# A nanobody against a B30.2/SPRY domain

The target is a B30.2/SPRY domain-containing protein from Neognathae.

Target sequence: LSTEQYFSNVMLDPETAHPRLILSEDRKSVRWTDAEQDLPPTTPQRFDASSCVLGYQGFTLGSHYWEVEVARGRTWALGVARRSVPRKGWIPFQPEKGIWAMGRCRSRYRAFTSPVTTLPAPGETGRVRVALDYGEGQVAFYLAEREPPVFTFQKASFGGESVFPFFWVGREGTELCLRGGPPQPLCPPPIPTAAPSSSCPSPDTPRSPLLGPAAADAPLSPAPAQGAEGH

Starting nanobody, numbered sequentially along the chain: QVQLAESGGGLVQPGGSLRLSCSASGGSERIYWMGWYRQAPGKQRELVASIFTFLKPVTNYADSVKGRFTISRDNVEKRVYLEMNNLKPEDTAVYYCNANVRGDQYWGQGTQVTVSS

Backbone model:
Amino acid sequence: LSTEQYFSNVMLDPETAHPRLILSEDRKSVRWTDAEQDLPPTTPQRFDASSCVLGYQGFTLGSHYWEVEVARGRTWALGVARRSVPRKGWIPFQPEKGIWAMGRCRSRYRAFTSPVTTLPAPGETGRVRVALDYGEGQVAFYLAEREPPVFTFQKASFGGESVFPFFWVGREGTELCLRGGPPQPLCPPPIPTAAPSSSCPSPDTPRSPLLGPAAADAPLSPAPAQGAEGH
Amino acid sequence: QVQLAESGGGLVQPGGSLRLSCSASGGSERIYWMGWYRQAPGKQRELVASIFTFLKPVTNYADSVKGRFTISRDNVEKRVYLEMNNLKPEDTAVYYCNANVRGDQYWGQGTQVTVSS
């Protein structure tokens, strides 16, 4: 490992989490719940429509990486967001809105460029590494052991703001787990999915805070798939 | 806003021990994430240990200090400690306390630790 890259022990920030997100006690996993429960209070930092959550630590310099295991589910997005990312209403996943992310909806993998870039399906998706180089303005995504990255945002402008790990989970029971060092808990074992597939994230698709609307299942993007560099 | 003050650095022989302390003052927000970084001359600043405390603490350590250093926290006093045992010359550096309050980084002025005969 290069001395210029730092493994970041990311923990989720419950004060940013959409009210229906369930975070583990150690703040390392997140999933959606439809279950009736007491919802946390609304705060200025909490996402109230998009089912998003941020990591607690923000970065303003250096090169950092973390790994996310998809414990179950086929609808998720992950990456980084600027501090100023909108918290209220449905959030378009676009660099112009302060989000640099990739994700999956059922069989489709996308980098959330403007317009969206379709990525080649990588086979089994168990683990994704997100790598941030703040100074160079790069956000890269790897399947954990594979090189090269499946996609890299180049020349991202963070505007001098802190940049946070960013997570979105689909409402059908997708669960994401951050991998940590010892003695961090590992992701829980997969649990059976009871619900059908949910909507995919889209820059133009609004979402309900309870259940998504019937999402348009758009055809494949007309743009060619991009490799490690999006354009 | 948040102000951090370190103490406990000094000169120690190899194999010795030191305990660093950092107190936080000011600010109105709860501080969940605190850590210790170090910077040796000519090197980049590196994380040594961190502690995230919500319901129970979760700690992390650099590989080079695992088993020798222990981070702990007293939330009532807004203090974080780094107990450093079995010190080696390679541990010589300025040690900085850090707090991350939702991406706002606060740093102490640093305390020198020197491990030499």
């Amino acid at each position: 490992l290069s001395t210029e890259q730092y493994f970041s022990n990311v923990m989720l920030d419950p004060e940013t989490a959409h009210p229906r997100l369930i975070l583990s006690e150690d703040r390392k996993s997140v999933r959606w719940t439809d279950a009736e429960q007491d919802l946390p209070p609304t705060t200025p930092q909490r996402f109230d429509a998009s089912s998003c959550v941020l990591g607690y630590q923000g970065f303003t310099l250096g090169s950092h990486y973390w790994e996310v295991e998809v414990a179950r589910g086929r609808t998720w997005a992950l990456g980084v967001a600027r501090r100023s990312v909108p918290r209220k209403g449905w959030i378009p996943f676009q660099p112009e809105k302060g989000i640099w992310a990739m994700g999956r909806c059922r069989s489709r993998y996308r980098a959330f460029t403007s317009p969206v870039t379709t990525l080649p399906a990588p086979g089994e998706t168990g683990r994704v590494r997100v790598a941030l180089d703040y100074g160079e303005g790069q956000v890269a995504f790897y399947l954990a052991e594979r090189e090269p990255p499946v996609f890299t945002f180049q020349k991202a402008s963070f505007g001098g703001e802190s940049v946070f790990p960013f997570f979105w989970v689909g409402r059908e029971g997708t669960e994401l787990c951050l991998r940590g060092g010892p003695p961090q808990p590992l992701c829980p074992p997969p649990i059976p999915t009871a619900a059908p597939s949910s909507s995919c994230p889209s820059p133009d698709t609004p979402r309900s805070p309870l259940l998504g609307p019937a999402a348009a299942d758009a055809p494949l993007s007309p743009a060619p798939a991009q490799g490690a560099e999006g354009h | 806003q948040v102000q951090l003050a370190e103490s406990g650095g000094g000169l120690v022989q190899p194999g010795g021990s030191l305990r660093l302390s950092c107190s936080a003052s000011g600010g109105s927000e709860r501080i969940y994430w605190m850590g210790w970084y170090r910077q040796a001359p000519g090197k980049q600043r590196e994380l040594v240990a961190s502690i995230f405390t919500f319901l129970k603490p979760v700690t992390n350590y650099a590989d080079s200090v695992k088993g020798r250093f222990t981070i702990s926290r007293d939330n009532v006093e807004k203090r974080v400690y780094l107990e450093m045992n079995n010190l080696k010359p390679e541990d010589t550096a300025v040690y900085y306390c850090n707090a991350n309050v939702r991406g706002d980084q606060y740093w102490g002025q640093g305390t020198q630790v020197t491990v030499s005969s």

All structures here are computed rather than measured, so every effect on binding is a prediction.

## Across the binding loops

When Y32V and G103K are introduced in round 1, predicted binding is essentially unchanged, and the starting design remains the running best. In the binder's CDR1, valine still rests against target Tyr56. In CDR3, the new lysine forms a salt bridge with target Asp13 and reaches Phe164, but the pose shifts and binder Arg102 gives up its own bridge to Asp13. The gains and losses may simply cancel.

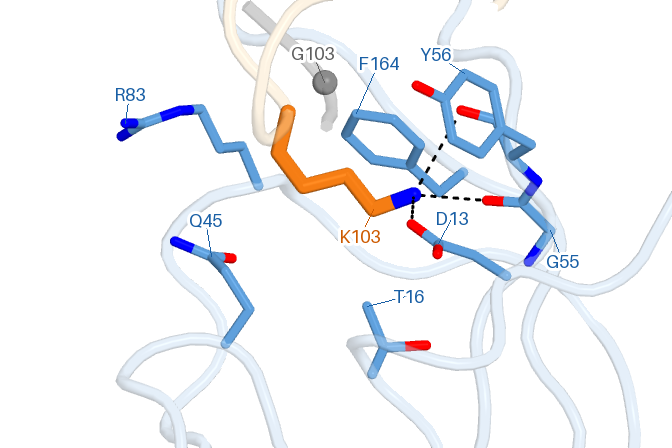
G103K near target Asp13, Arg83 and Phe164, with the old binder laid onto the new pose; the old side chain is gray, the new one orange and the target's residues blue. Throughout, dashed lines are the polar contacts of just the one model drawn; some don't hold up in repeat predictions, and the text doesn't count them.

What W33V and F52H do in round 2 is strengthen predicted binding, and both are carried forward. At CDR1 position 33, valine keeps target Tyr56 and Gln57 but releases Asn9 and Met11. In CDR2, histidine trades phenylalanine's packing on Met11 and Tyr56 for a hydrogen bond to the Asn9 backbone. The pose shifts, suggesting that smaller side chains let the binder seat differently.

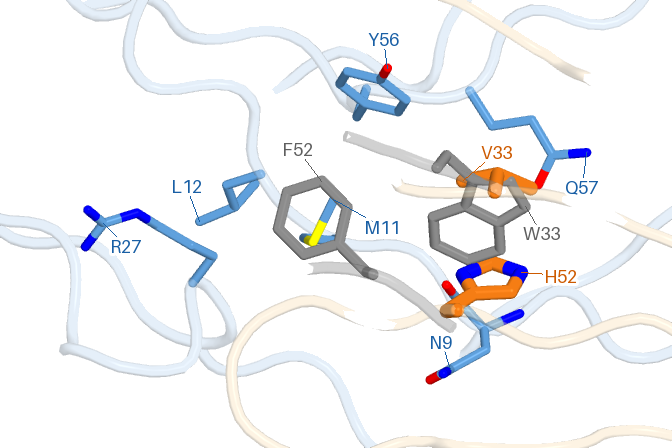
W33V and F52H beside target Asn9, Met11, Tyr56 and Gln57.

## CDR3 and the target's Asp13 and Arg83

After V58Y, R102I and Q105T in round 3, the binder is expected to bind far more loosely, and no reliable pose emerges. In the running best, binder Val58 touches target Asn9, Gln105 hydrogen-bonds to the Gly58 backbone, and Arg102 pairs with Asp13. Isoleucine cannot replace that charge, a plausible cause, though any of the mutations could contribute.

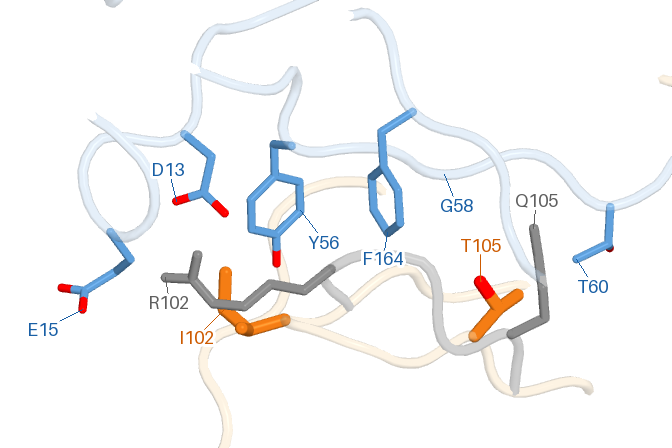
R102I and Q105T laid onto the earlier pose, near target Asp13, Glu15 and Gly58.

When R102I and G103L enter the running best in round 4, predicted binding is greatly weakened, again without a credible complex. Besides losing the arginine, this puts a branched side chain on binder Gly103, whose backbone hydrogen-bonds to target Arg83 and Ser162. Two greasy residues probably suit this polar patch poorly.

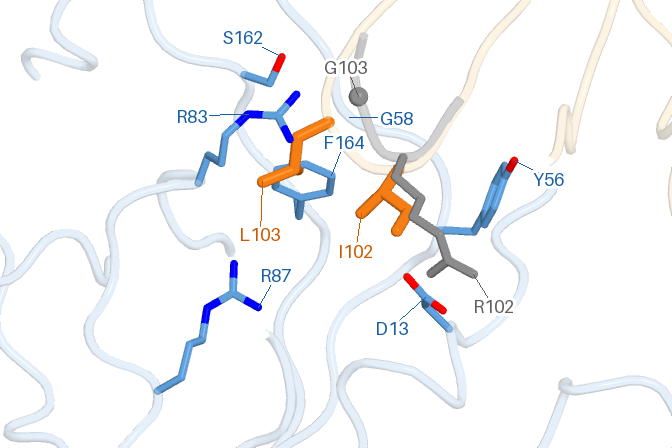
G103L and R102I laid onto the earlier pose, near target Asp13, Arg83 and Ser162.

Round 5 brings Y32F, R102K and G103F, which sharply weaken predicted binding and leave the docking unresolved. Binder position 32, which lies against target Met11 and Tyr56, loses only a hydroxyl, and position 102 stays positive. That makes the ring replacing glycine beside target Arg83 a suspect, although it is not tested alone.

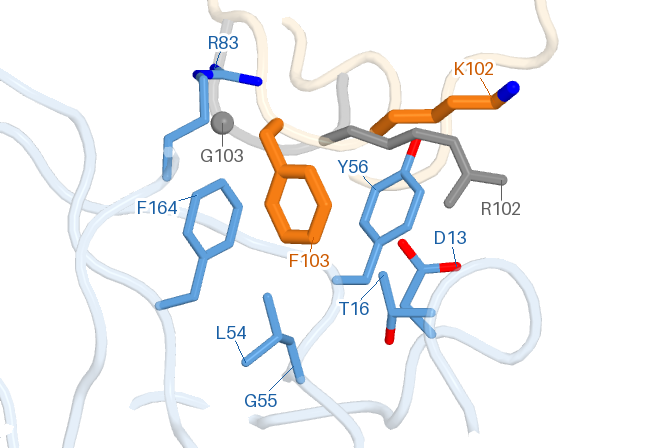
G103F and R102K laid onto the earlier pose, near target Asp13, Tyr56 and Arg83.

## CDR2 and the neighboring loops

After S50T and F54L in round 6, the binder is predicted to bind much more tightly, and this becomes the running best. Neither serine nor threonine at binder position 50 touches the target consistently at this stage. Leu54 keeps phenylalanine's contacts with target Met11 and Arg27 and adds Asp26. Leucine may fit this loop better than a flat ring, but so modest a change in contacts hardly explains the size of the gain.

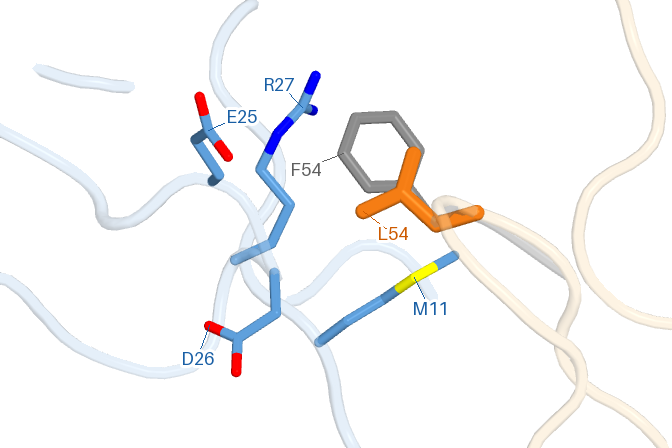
F54L against target Met11, Asp26 and Arg27.

When L55K, N100D and Q105H are introduced in round 7, predicted binding improves, and all three are kept. Binder Leu55 lay against the acidic target residues Glu25 and Asp26; lysine instead forms a salt bridge with Glu25, the likeliest source of the gain. In CDR3, Asp100 and His105 preserve their predecessors' hydrogen bonds to the target's Gly58 backbone, though position 100 stops packing on Gln57.

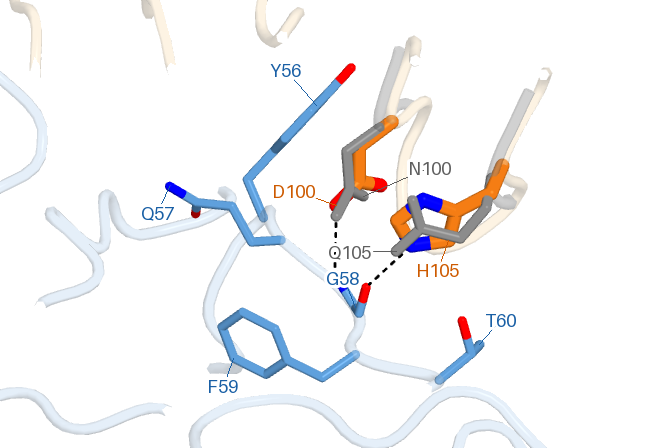
Q105H and N100D near target Gln57, Gly58 and Thr60.

What T50W, V58N and R102K do in round 8 is weaken predicted binding severely. In the running best, binder Thr50 now packs against and hydrogen-bonds to target Tyr6. Tryptophan lies on Ser8 and Asn9 instead, while binder Leu47 loses Tyr6 and His52 loses Asn9, as if the bulk pushed them away. Binder Asn58 gains a hydrogen bond to Asn9, and Lys102 bridges to target Asp13 and Glu15, but these evidently do not compensate.

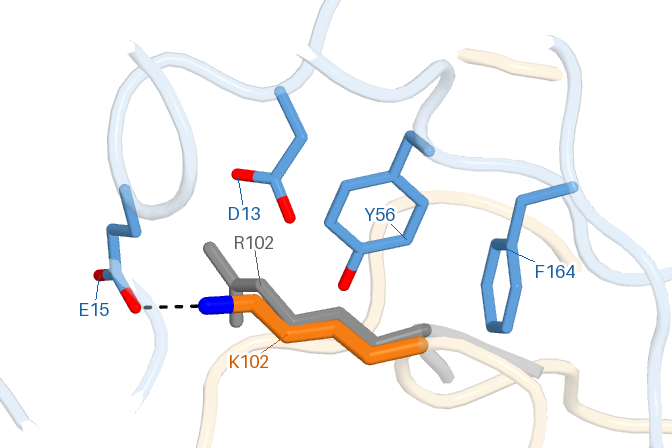
R102K beside target Asp13, Glu15 and Tyr56.

After V33W, T50S and L54F restore three starting residues in round 9, the binder is expected to bind far more loosely. Its Trp33 covers target Tyr56 and Gln57 as valine did. Ser50 still hydrogen-bonds to target Tyr6 but no longer packs on it, and Phe54 exchanges Asp26 for Met11. Binder Glu46 also comes near target Glu4, an unfavorable pairing. The damage may be spread over these small changes.

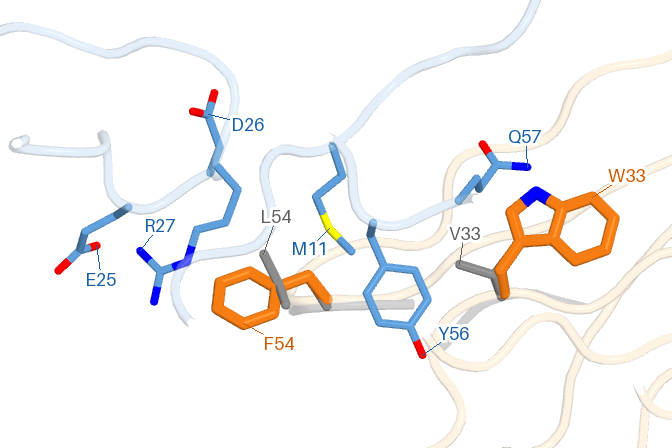
L54F and V33W near target Met11, Asp26, Arg27 and Tyr56.

When Y32M and H105S are introduced in round 10, modelled binding is weakened. The binder's methionine keeps target Tyr56 but loses the Met11 contact that tyrosine made. Serine seems too short to reach the target's Gly58 backbone and only grazes Thr60. New contacts from binder His52 and Asp100 to target Gln57 apparently fall short of repaying these losses.

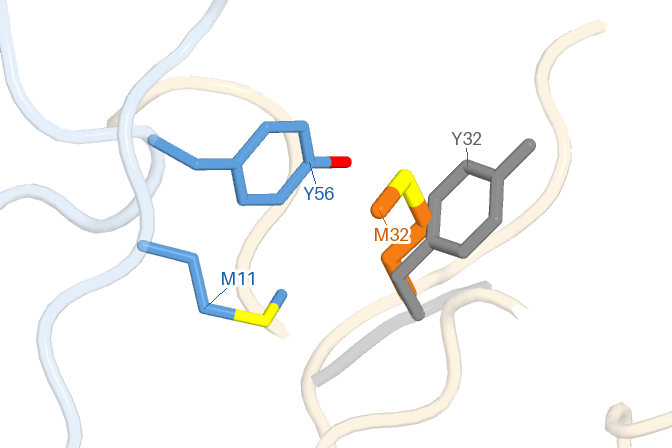
Y32M beside target Met11 and Tyr56.

In round 11, H52F, D104E and H105Q strongly reduce predicted binding. Binder Glu104 keeps the salt bridge to target Arg83, and Gln105 keeps the hydrogen bond to Gly58. Phe52, however, cannot make histidine's bond to the Asn9 backbone and returns to target Met11 and Tyr56. Binder Thr50 and Leu54 lose packing too, and binder Glu46 again approaches target Glu4. Position 52 is thus the likeliest cause.

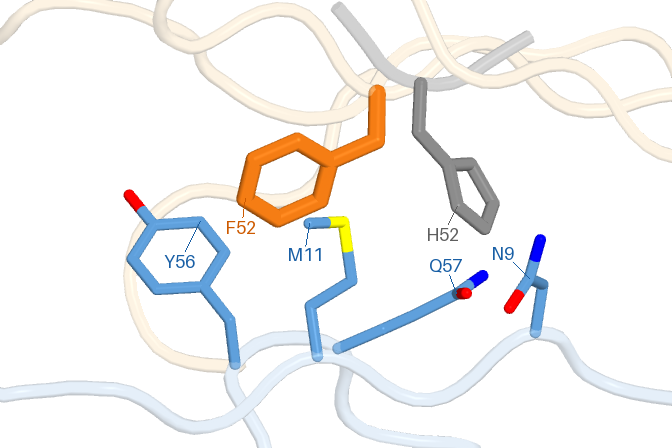
H52F among target Asn9, Met11 and Tyr56.

## CDR3 and contacts farther along the face

After Y32W, V58A and G103L in round 12, predicted binding is far looser, with no dependable pose. Binder Val58 only brushed target Asn9, so alanine should cost little. Tryptophan may crowd target Met11 and Tyr56, and leucine again replaces the glycine beside Arg83 and Ser162, this time with binder Arg102 intact.

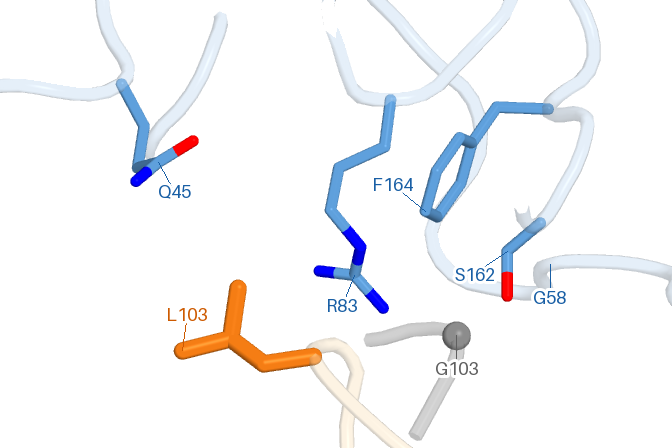
G103L laid onto the earlier pose, near target Arg83, Ser162 and Phe164.

When H52Q and G103Q are introduced in round 13, predicted binding falls steeply and the binder cannot be placed with confidence. Both mutations are polar, yet one removes the histidine on target Asn9 and the other the glycine against Arg83. Room at position 103 may be limited: lysine was accommodated in round 1, but with a shifted pose and a salt bridge that glutamine cannot form.

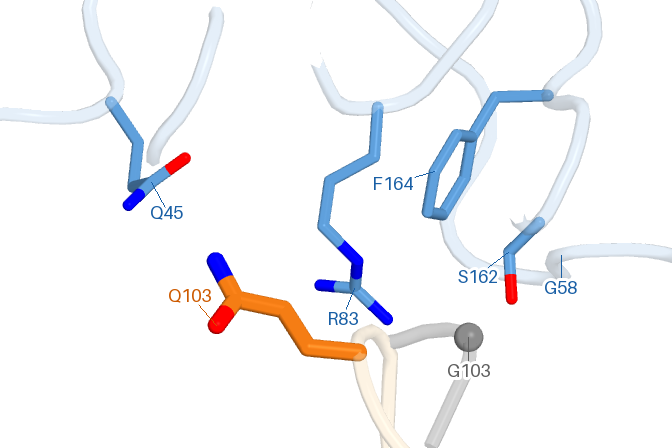
G103Q laid onto the earlier pose, near target Gln45, Arg83 and Ser162.

What L54M and H105Y do in round 14 is greatly weaken predicted binding. Binder Met54 keeps target Arg27 but swaps Asp26 for Met11, as phenylalanine did. Tyr105 retains the hydrogen bond to target Gly58 and adds packing there. The clearest loss is indirect: binder Thr50 lets go of target Tyr6 entirely, which either mutation might cause by tilting the binder.

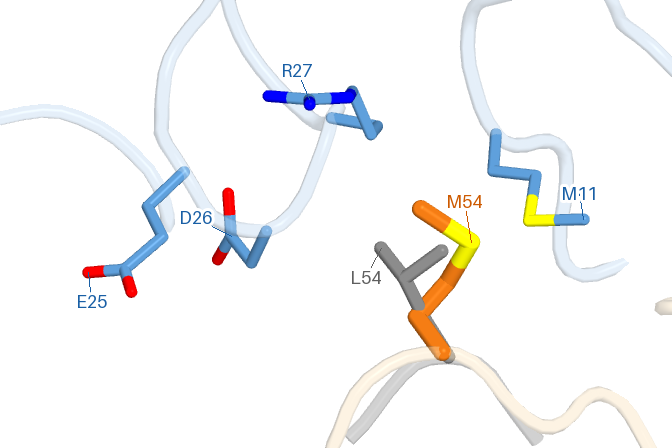
L54M near target Met11, Asp26 and Arg27.

After D100F and D104S in round 15, the binder is expected to bind much more weakly, and no convincing complex forms. Phenylalanine's side chain cannot take over binder Asp100's hydrogen bond to the target's Gly58 backbone, and serine cannot form a salt bridge with Arg83. Either loss could unseat CDR3.

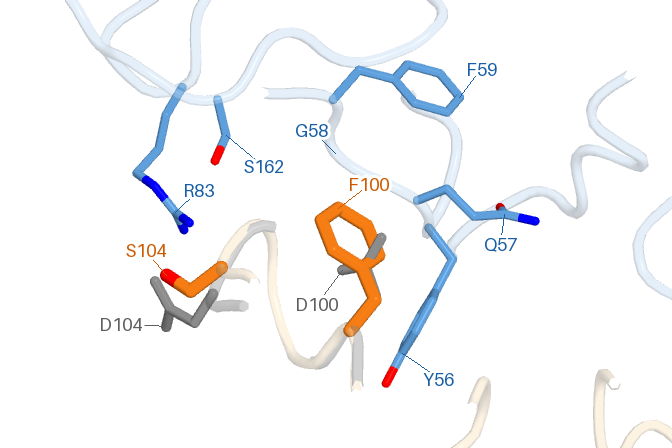
D100F and D104S laid onto the earlier pose, near target Gly58 and Arg83.

When L54F and D100E are introduced in round 16, computed binding is far weaker. Binder Phe54 again leaves target Asp26, lying on Met11, Arg27 and Tyr56. The longer Glu100 keeps Gly58 and adds contacts with Tyr56 and Gln57. Meanwhile, binder Val33 loses Gln57 and Thr50 no longer hydrogen-bonds to target Tyr6, so local gains seem to come at the expense of the overall fit.

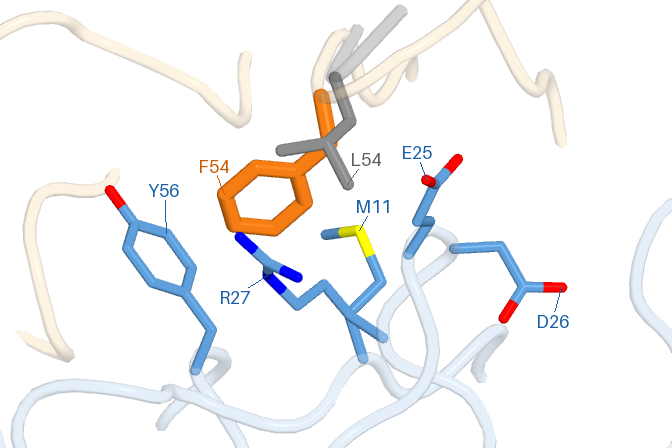
L54F near target Met11, Asp26, Arg27 and Tyr56.

In round 17, D100M and R102V weaken predicted binding drastically and yield no trustworthy pose. Hydrophobic residues replace both the binder aspartate bonded to target Gly58 and the arginine that pairs with Asp13 and lies along Glu15 and Tyr56. As before, CDR3 appears to depend on its polar groups.

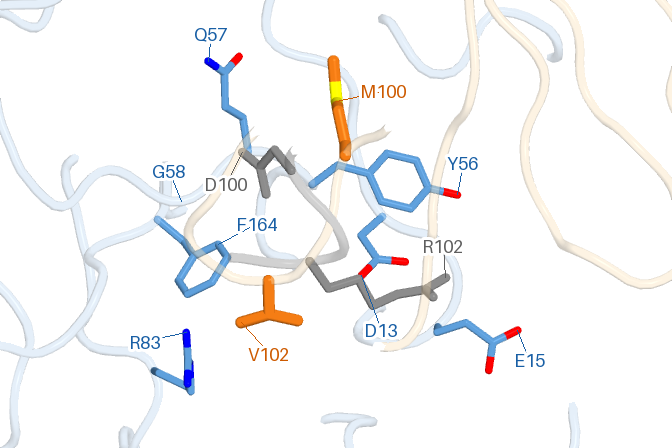
R102V and D100M laid onto the earlier pose, near target Asp13, Glu15, Tyr56 and Gly58.

## The whole interface

The overall best is the round 7 design, carrying W33V, S50T, F52H, F54L, L55K, N100D and Q105H. Its interface is modelled with confidence, and it is predicted to bind far better than the start.

Final sequence: QVQLAESGGGLVQPGGSLRLSCSASGGSERIYVMGWYRQAPGKQRELVATIHTLKKPVTNYADSVKGRFTISRDNVEKRVYLEMNNLKPEDTAVYYCNADVRGDHYWGQGTQVTVSS

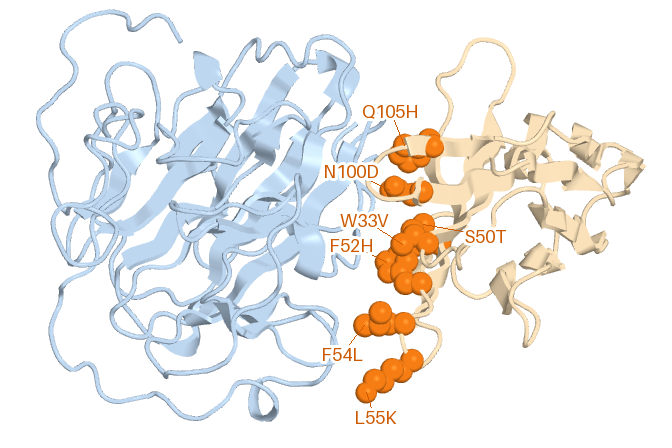
The final complex, with the target pale blue, the binder pale orange and side chains that differ from the start as orange spheres.

Because mutations always came in groups, individual preferences are inferences. In CDR3, the predictions favor a positive residue at 102, preferably arginine, for target Asp13, and an acid at 104 for Arg83. Between them, glycine presents its backbone to Arg83 and Ser162. Binder positions 100 and 105 want polar side chains that reach the target's Gly58 backbone, such as aspartate and histidine.

In CDR2, the predictions favor threonine at 50 against target Tyr6, histidine at 52 for the Asn9 backbone, leucine at 54 against Asp26 and Arg27, and lysine at 55 for Glu25. The binder's Tyr32 and compact Val33 cover target Tyr56, while its framework rests on Tyr6 and Leu61.

The changes to avoid are hydrophobic residues at binder positions 100 and 102, bulky uncharged ones at 103, large hydrophobic rings at 50, 52 and 54, and any new contact that pulls the binder off target Tyr6.